# Recognizing the exposed strands of a plastocyanin-like domain

A surface built from β-strands poses a double chemical problem. Its backbone amides and carbonyls need hydrogen-bond partners in the right register, while its side chains mix hydrocarbon that can be buried with charges that are costly to strip of water. The target here, a plastocyanin-like domain-containing protein from Sistotremastrum, presented such a surface to a 74-residue minibinder. All structures and binding effects were predicted and could be mistaken.

Target sequence: MPSLTTAYEVLLEVTNDTSDPITVEILREGIVWNSGPVILLRPHEGLTLILEAGSTYKYTFKNTNARVANVKVRSWRDLNLGVMDVFPSTMPSRMPGIGAVTVQPVEGVTINYIHRDVRSCPPS

Starting binder sequence: GPRITARPADGGVYFARRPNLSAATLREIARRARELPAELRRDLPYTELIFDVDGRRYDVIVEGDSVAIFASPQ

This is the structural model for those sequences.
């Protein structure tokens, strides 16, 4: 009985189709506490991710309004993801609860928004 | 085909531009990035590389079997 893992690649094109810069953090493993590479995407900039089809990948997107989106990707076909899909212009500036909102803007992409109190810094 | 070479990157914060490359070239970069010798990898969960494709610089980050490719602003 063959137990075959068919390994082929899919392309995930990420494009900042908004007018605001965002950052992408690329860490697949969740056991590392140090920060990984931080990639700044200014408007109209982008990157291409070459992924194994059917595998799960996680990325963290952050915008200028301190919004954090955990983007989970699992796909068997090429994808295009715009920053507008991650941070739509109609999105409320404050989300209820931690991890309360999960959306699937395109097939193969699931987004969990992390809500945190911004700016609880002491006076300096 | 395009002339493709690679070297380890210096690290730091990346400023990405969309890589204006064909899908075939992007897949070839990813294949080469995954196959680079172990001495180019650090004791980190990711490897940072610079690829030259026909005289243009592309930054490449390998994490597991995921390869991120973006053009440098140079």
């Amino acid at each position: 009985m063959p137990s075959l893992t068919t390994a082929y690649e899919v392309l995930l094109e990420v494009t900042n189709d908004t007018s605001d810069p965002i950052t992408v953090e690329i860490l697949r493993e969740g056991i590392v506490w140090n920060s990984g590479p931080v990639i700044l995407l200014r408007p109209h900039e982008g990157l291409t991710l070459i992924l194994e089809a059917g595998s799960t990948y996680k990325y963290t997107f952050k915008n200028t309004n301190a919004r954090v989106a955990n983007v989970k990707v699992r796909s068997w076909r090429d994808l295009n993801l715009g920053v507008m899909d991650v941070f739509p212009s109609t999105m409320p500036s404050r989300m209820p609860g931690i991890g309360a909102v999960t959306v699937q803007p395109v097939e193969g992409v699931t987004i969990n928004y992390i809500h945190r109190d911004v700016r609880s810094c002491p006076p300096s | 085909g395009p002339r493709i070479t690679a070297r380890p990157a210096d690290g730091g914060v990346y400023f990405a531009r969309r890589p204006n490359l064909s899908a075939a070239t992007l897949r070839e970069i990813a294949r080469r990035a995954r196959e680079l010798p172990a001495e180019l990898r650090r004791d980190l969960p990711y490897t940072e590389l610079i690829f030259d494709v026909d005289g243009r610089r592309y930054d490449v980050i390998v994490e597991g079997d995921s390869v991120a490719i973006f053009a440098s602003p140079q």

In the starting model, binder Y14 and A16 paired their backbones with target V38 and L40, while binder V67 and I69 paired with target I50 and T48. The binder's first helix supplied salt bridges, from R27 to target D78 and from R34 to target E9. Each variant carried two binder substitutions and was compared with the template, the best design up to that point.

## E63K + F70I

Predicted affinity was lower with E63K + F70I. Binder E63 had hydrogen-bonded to the backbone of target R28, and binder F70 had rested against target I39 and L47. The variant could not be placed reliably, so its contacts were unknown. A positive charge beside arginine and the loss of an aromatic ring were both plausible costs.

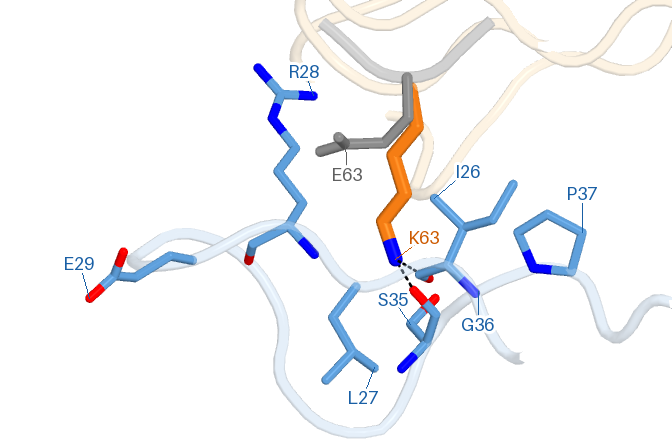
E63K is shown near target I26, R28 and P37, with the old side chain gray, the new one orange and target residues blue. These views use one predicted model apiece and draw its polar contacts as dashes; the text goes by what most predictions agree on, which may be fewer bonds.

## R18M + S66G

R18M + S66G was computed to be strongly favorable. Binder R18, in a loop, had lain against target G46 and hydrogen-bonded to its backbone. Methionine touched target E13, E45 and G46, with a backbone hydrogen bond to E45. Its flexible, uncharged chain may have been easier to bury than arginine.

Binder S66 had contacted target Y57 and hydrogen-bonded to Y59, whereas glycine only grazed that region. Elsewhere, binder R27 gained a salt bridge to target E9. The contributions could not be separated, and both substitutions entered the template.

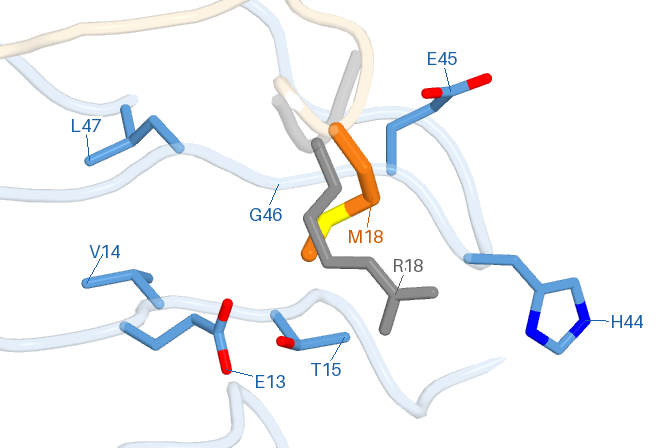
R18M is shown beside target E13, E45 and G46.

## P19Q + G66Y

With P19Q + G66Y, predicted affinity fell sharply. Binder P19 had skimmed target G46 to T48, and binder G66 had skimmed target I50, L51 and Y57. No dependable pose emerged. Tyrosine may have been too bulky for the space beside the fifth binder strand, or removing proline may have loosened its loop.

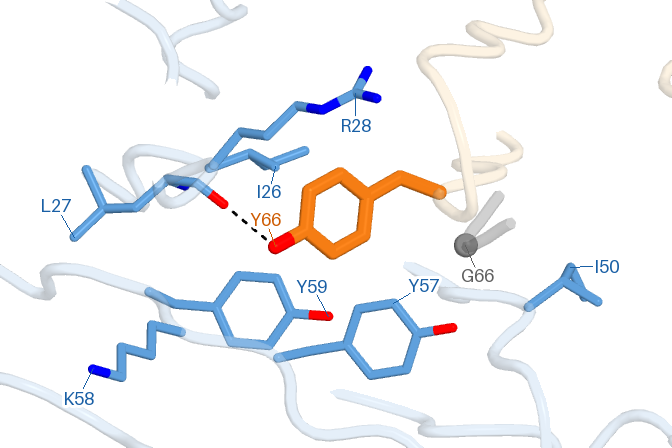
G66Y is shown near target I50, Y57 and Y59.

## Y46F + V67M

Y46F + V67M gave higher predicted affinity. Binder Y46 had touched target G36 and P37 and hydrogen-bonded to the backbone of S35. Phenylalanine gave up that bond but extended its contacts to target I26, L27 and R28, suggesting that a ring without a hydroxyl settled better into this largely nonpolar patch.

Binder M67 kept valine's backbone pairing with target I50. Binder G11 and G12 gained backbone hydrogen bonds to target S35 and V38, although the bridge from binder R27 to target E9 disappeared. Both substitutions were carried forward.

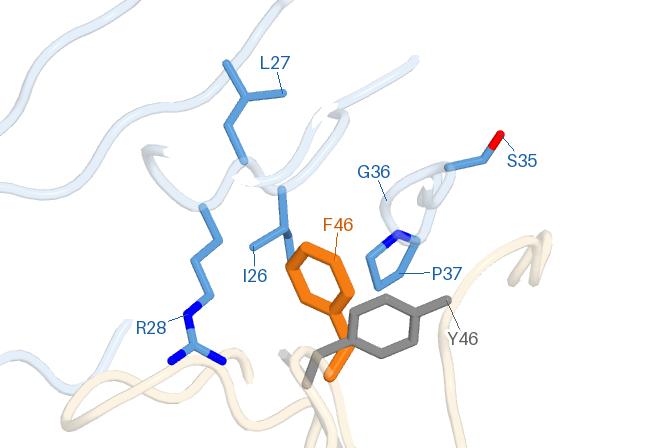
Y46F is shown among target I26, L27, R28, G36 and P37.

## I69V + F70L

The pair I69V + F70L was computed to be strongly unfavorable. Binder V69 preserved isoleucine's backbone pairing with target T48 and its contact with I50. Binder L70 still reached target I39 but, unlike phenylalanine, missed L47, and the salt bridge between binder R17 and target E45 was lost. The smaller side chains probably covered the hydrophobic surface less completely.

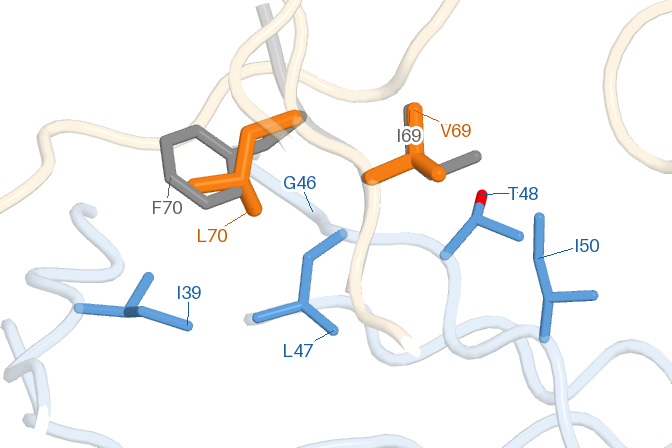
I69V and F70L are shown against target I39, L47, T48 and I50.

## A9L + F46R

Predicted affinity was much lower for A9L + F46R. Binder A9 had only brushed target P37, but F46 had spanned the patch from target I26 to P37. The variant's placement was uncertain. Arginine was the likelier liability, since it would bring charge to a nonpolar surface adjoining target R28.

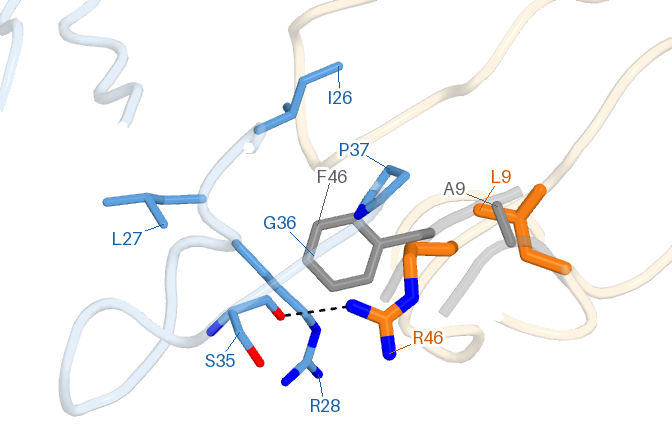
F46R and A9L are shown with target I26, R28 and P37.

## A9I + D65F

A9I + D65F also lowered predicted affinity greatly. Isoleucine, like alanine, scarcely reached target P37. Replacing binder D65 removed a like-charge approach to target E52, but phenylalanine made only glancing contact with E52 and Y57. Binder R17 lost its bridge to target E45, and binder L26 and F46 lost contact with target T48 and L27, respectively. The new hydrophobic groups apparently found little to bury against.

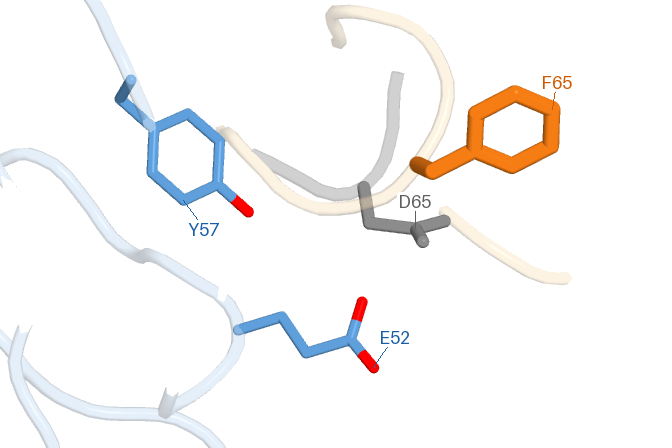
D65F is shown beside target E52 and Y57.

## L26F + E63D

A large drop in predicted affinity followed L26F + E63D. Binder L26, on the first helix, had leaned on target T48, and binder E63 on target I26 and R28. No trustworthy arrangement was found. The ring may have crowded the helix, while aspartate may have been too short to replace glutamate.

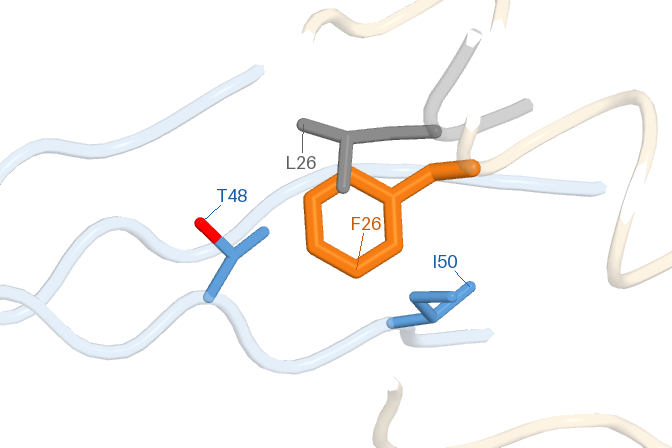
L26F is shown near target T48 and I50.

## A9K + F46Y

A9K + F46Y was computed to be highly unfavorable. Lysine made no lasting contact, where alanine had grazed target P37. The restored binder Y46 touched target G36 and P37 but no longer I26, L27 or R28. The backbone bonds from binder G11 and G12 vanished, as did the R17 salt bridge.

This largely undid the changes seen with Y46F + V67M while M67 remained. It supported a preference for phenylalanine, although K9 might have contributed to the loss.

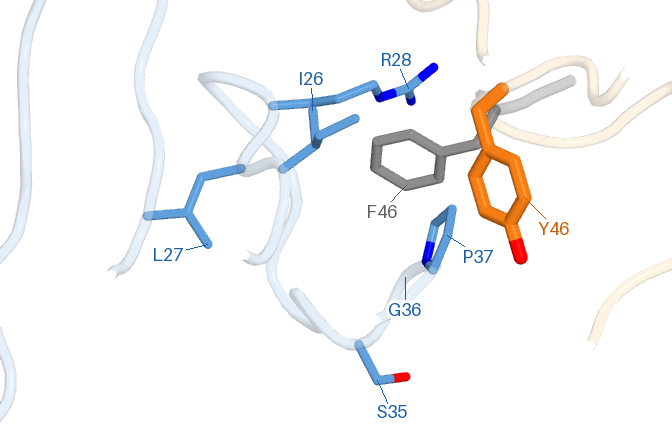
F46Y is shown with target I26, L27, R28, G36 and P37.

## A23D + L26N

For A23D + L26N, predicted affinity was far lower. Binder A23 had lain lightly against target L11, and binder L26 against target T48. The complex was too uncertain to interpret. Both substitutions made a nonpolar helix face polar, probably raising the cost of excluding water.

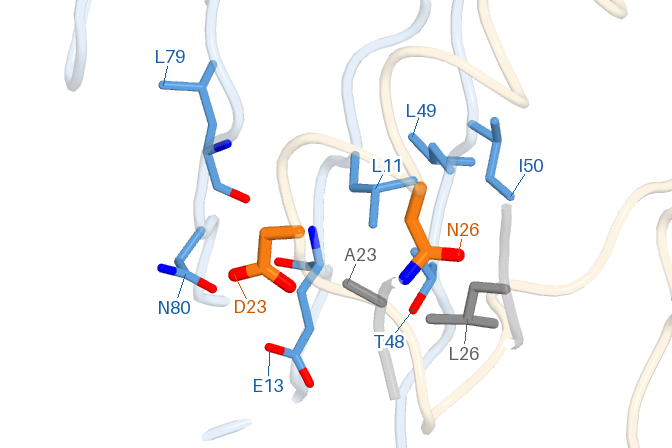
L26N and A23D, laid onto the template's pose, are shown near target L11, E13 and T48.

## D10E + F70Q

D10E + F70Q was computed to be very unfavorable. Binder D10 had only fringed target N34 and S35, whereas F70 had covered target I39 and L47. Without a reliable pose the cause remained open, but a polar amide seemed a poor partner for those aliphatic side chains.

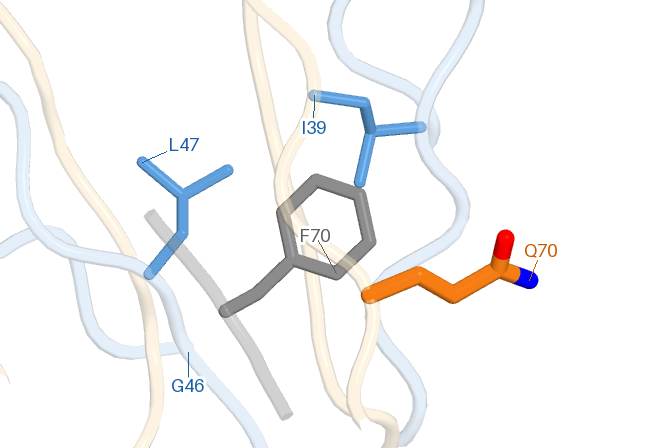
F70Q, laid onto the template's pose, is shown near target I39 and L47.

## R17N + D65E

Predicted affinity dropped steeply with R17N + D65E, and the model did not settle on a credible pose. Asparagine could not reproduce the salt bridge from binder R17 to target E45. Glutamate at binder position 65 retained the negative charge near target E52, possibly bringing it closer.

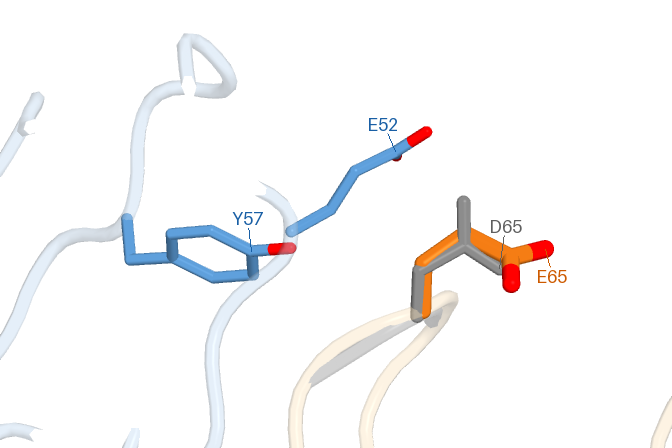
D65E is shown next to target E52 and Y57.

## R34K + I69S

R34K + I69S produced much lower predicted affinity. Binder R34 had bridged to target E9, and binder I69 had paired with target T48 while covering I50. The new contacts could not be determined. Lysine kept the charge without arginine's forked hydrogen-bonding group, and serine lacked both isoleucine's hydrophobic bulk and its strong preference for strands.

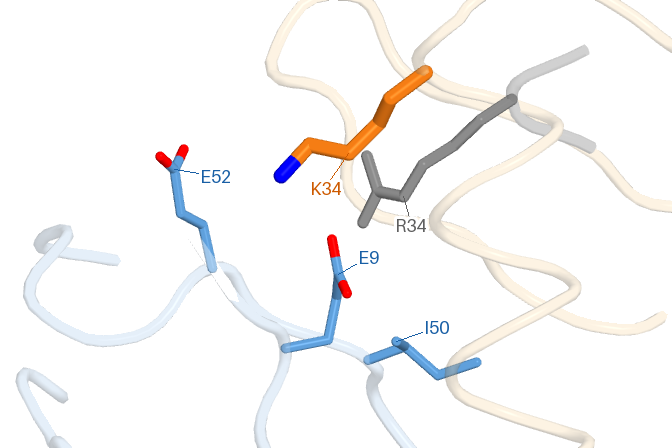
R34K is shown near target E9, I50 and E52.

## F15L + A23Q

F15L + A23Q left predicted affinity essentially unchanged. Leucine retained the contact of binder F15 with target L40 and also reached R42. Glutamine lay more fully against target L11 than alanine had. An aromatic ring thus seemed dispensable at binder position 15, but the added contacts brought no net gain, and the template was kept.

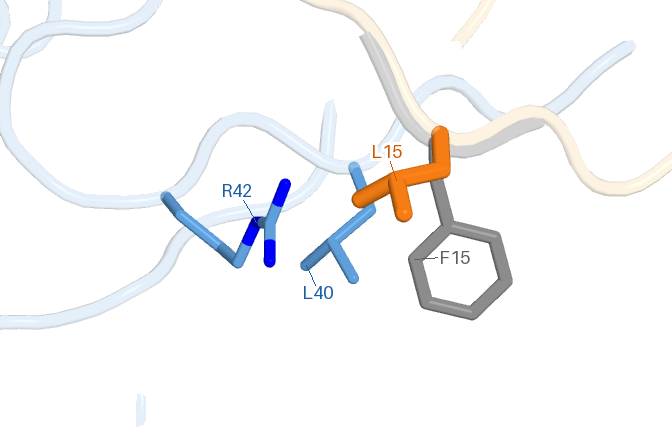
F15L is shown beside target L40 and R42.

## T47Y + I69M

The computed effect of T47Y + I69M was strongly unfavorable. Binder T47, in the third strand, had no persistent target contact, while I69 had adjoined target T48 and I50. The binding mode became uncertain. Both substitutions removed β-branched residues, which may have weakened the sheet that presented the binder's backbone.

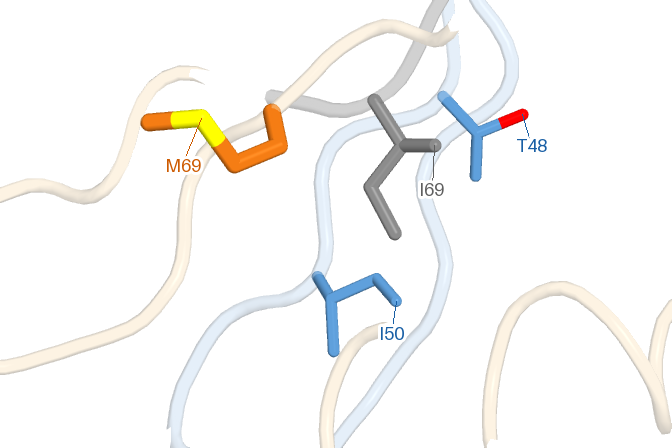
I69M, laid onto the template's pose, is shown near target T48 and I50.

## F15Y + R27Q

With F15Y + R27Q, predicted affinity was greatly reduced. Binder F15 had contacted target L40. Binder R27 had hydrogen-bonded to the backbone of target E9, lain along L11 and bridged to D78. No convincing pose remained. Shorter, neutral glutamine could not fill all those roles, though the added tyrosine hydroxyl might also have mattered.

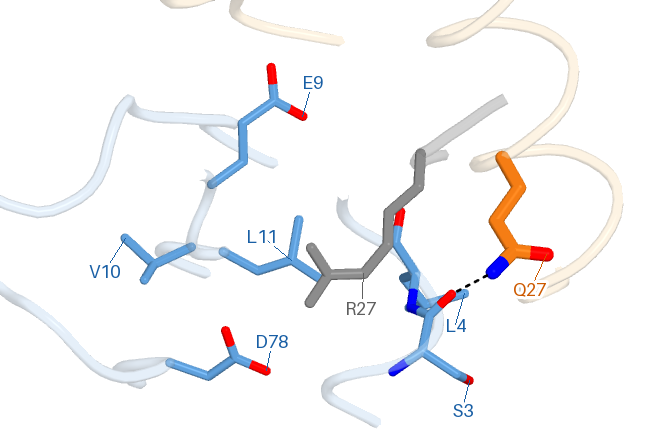
R27Q is shown among target E9, L11 and D78.

## A23K + L26V

A23K + L26V was computed to be markedly unfavorable. Lysine turned alanine's slight touch on target L11 into a firmer contact and added a salt bridge to D78. Valine reached target L11 and I50 as well as leucine's partner, T48. However, binder G11 lost its bond to target S35, and binder R17 its bridge to target E45. The local contacts did not explain the outcome, and the gains may have come with a shift that strained the interface elsewhere.

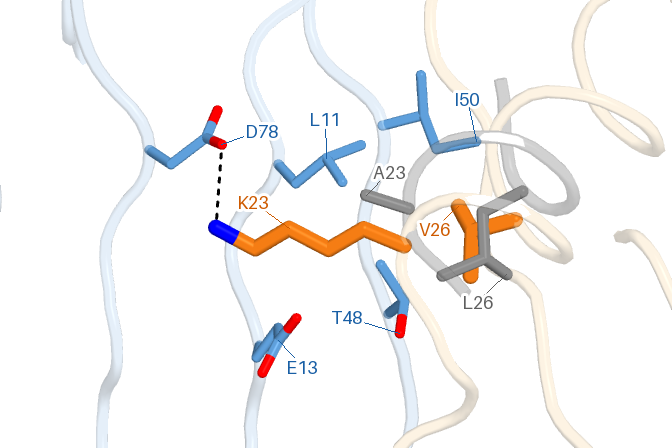
L26V and A23K are shown with target L11, T48, I50 and D78.

## The final design: R18M + Y46F + S66G + V67M

The best design carried these four substitutions. Its interface was modelled with confidence, and its predicted affinity was far higher than that of the starting binder.

Final binder sequence: GPRITARPADGGVYFARMPNLSAATLREIARRARELPAELRRDLPFTELIFDVDGRRYDVIVEGDGMAIFASPQ

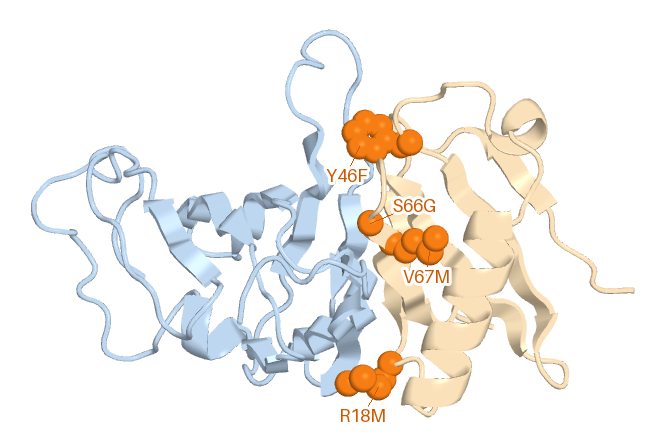
The final complex is shown with the target pale blue, the binder pale orange and the side chains that differ from the start as orange spheres.

## What this target wants from a binder

The predictions favored backbone pairing along two stretches of the target: S35, V38 and L40 with binder G11, G12, Y14 and A16, and T48 and I50 with binder I69 and M67. Among side chains, they favored phenylalanine at binder position 46 against target I26 to R28 and P37, phenylalanine at 70 over target I39 and L47, isoleucine at 69 against target I50, and leucine at 26 against target T48. Methionine at binder position 18, beside target E45 and G46, was favored together with glycine at 66. Position 15 accepted phenylalanine or leucine.

Around these contacts, the favored design used binder R17, R27 and R34 to meet target E45, D78 and E9, and kept binder E63 beside target R28. Because substitutions came in pairs, each positional preference remained an inference. The predictions argued against polar groups at binder positions 26, 46, 69 and 70, a smaller side chain at 70, bulk at 9, 65 or 66, and new local contacts gained at the expense of existing backbone bonds and salt bridges.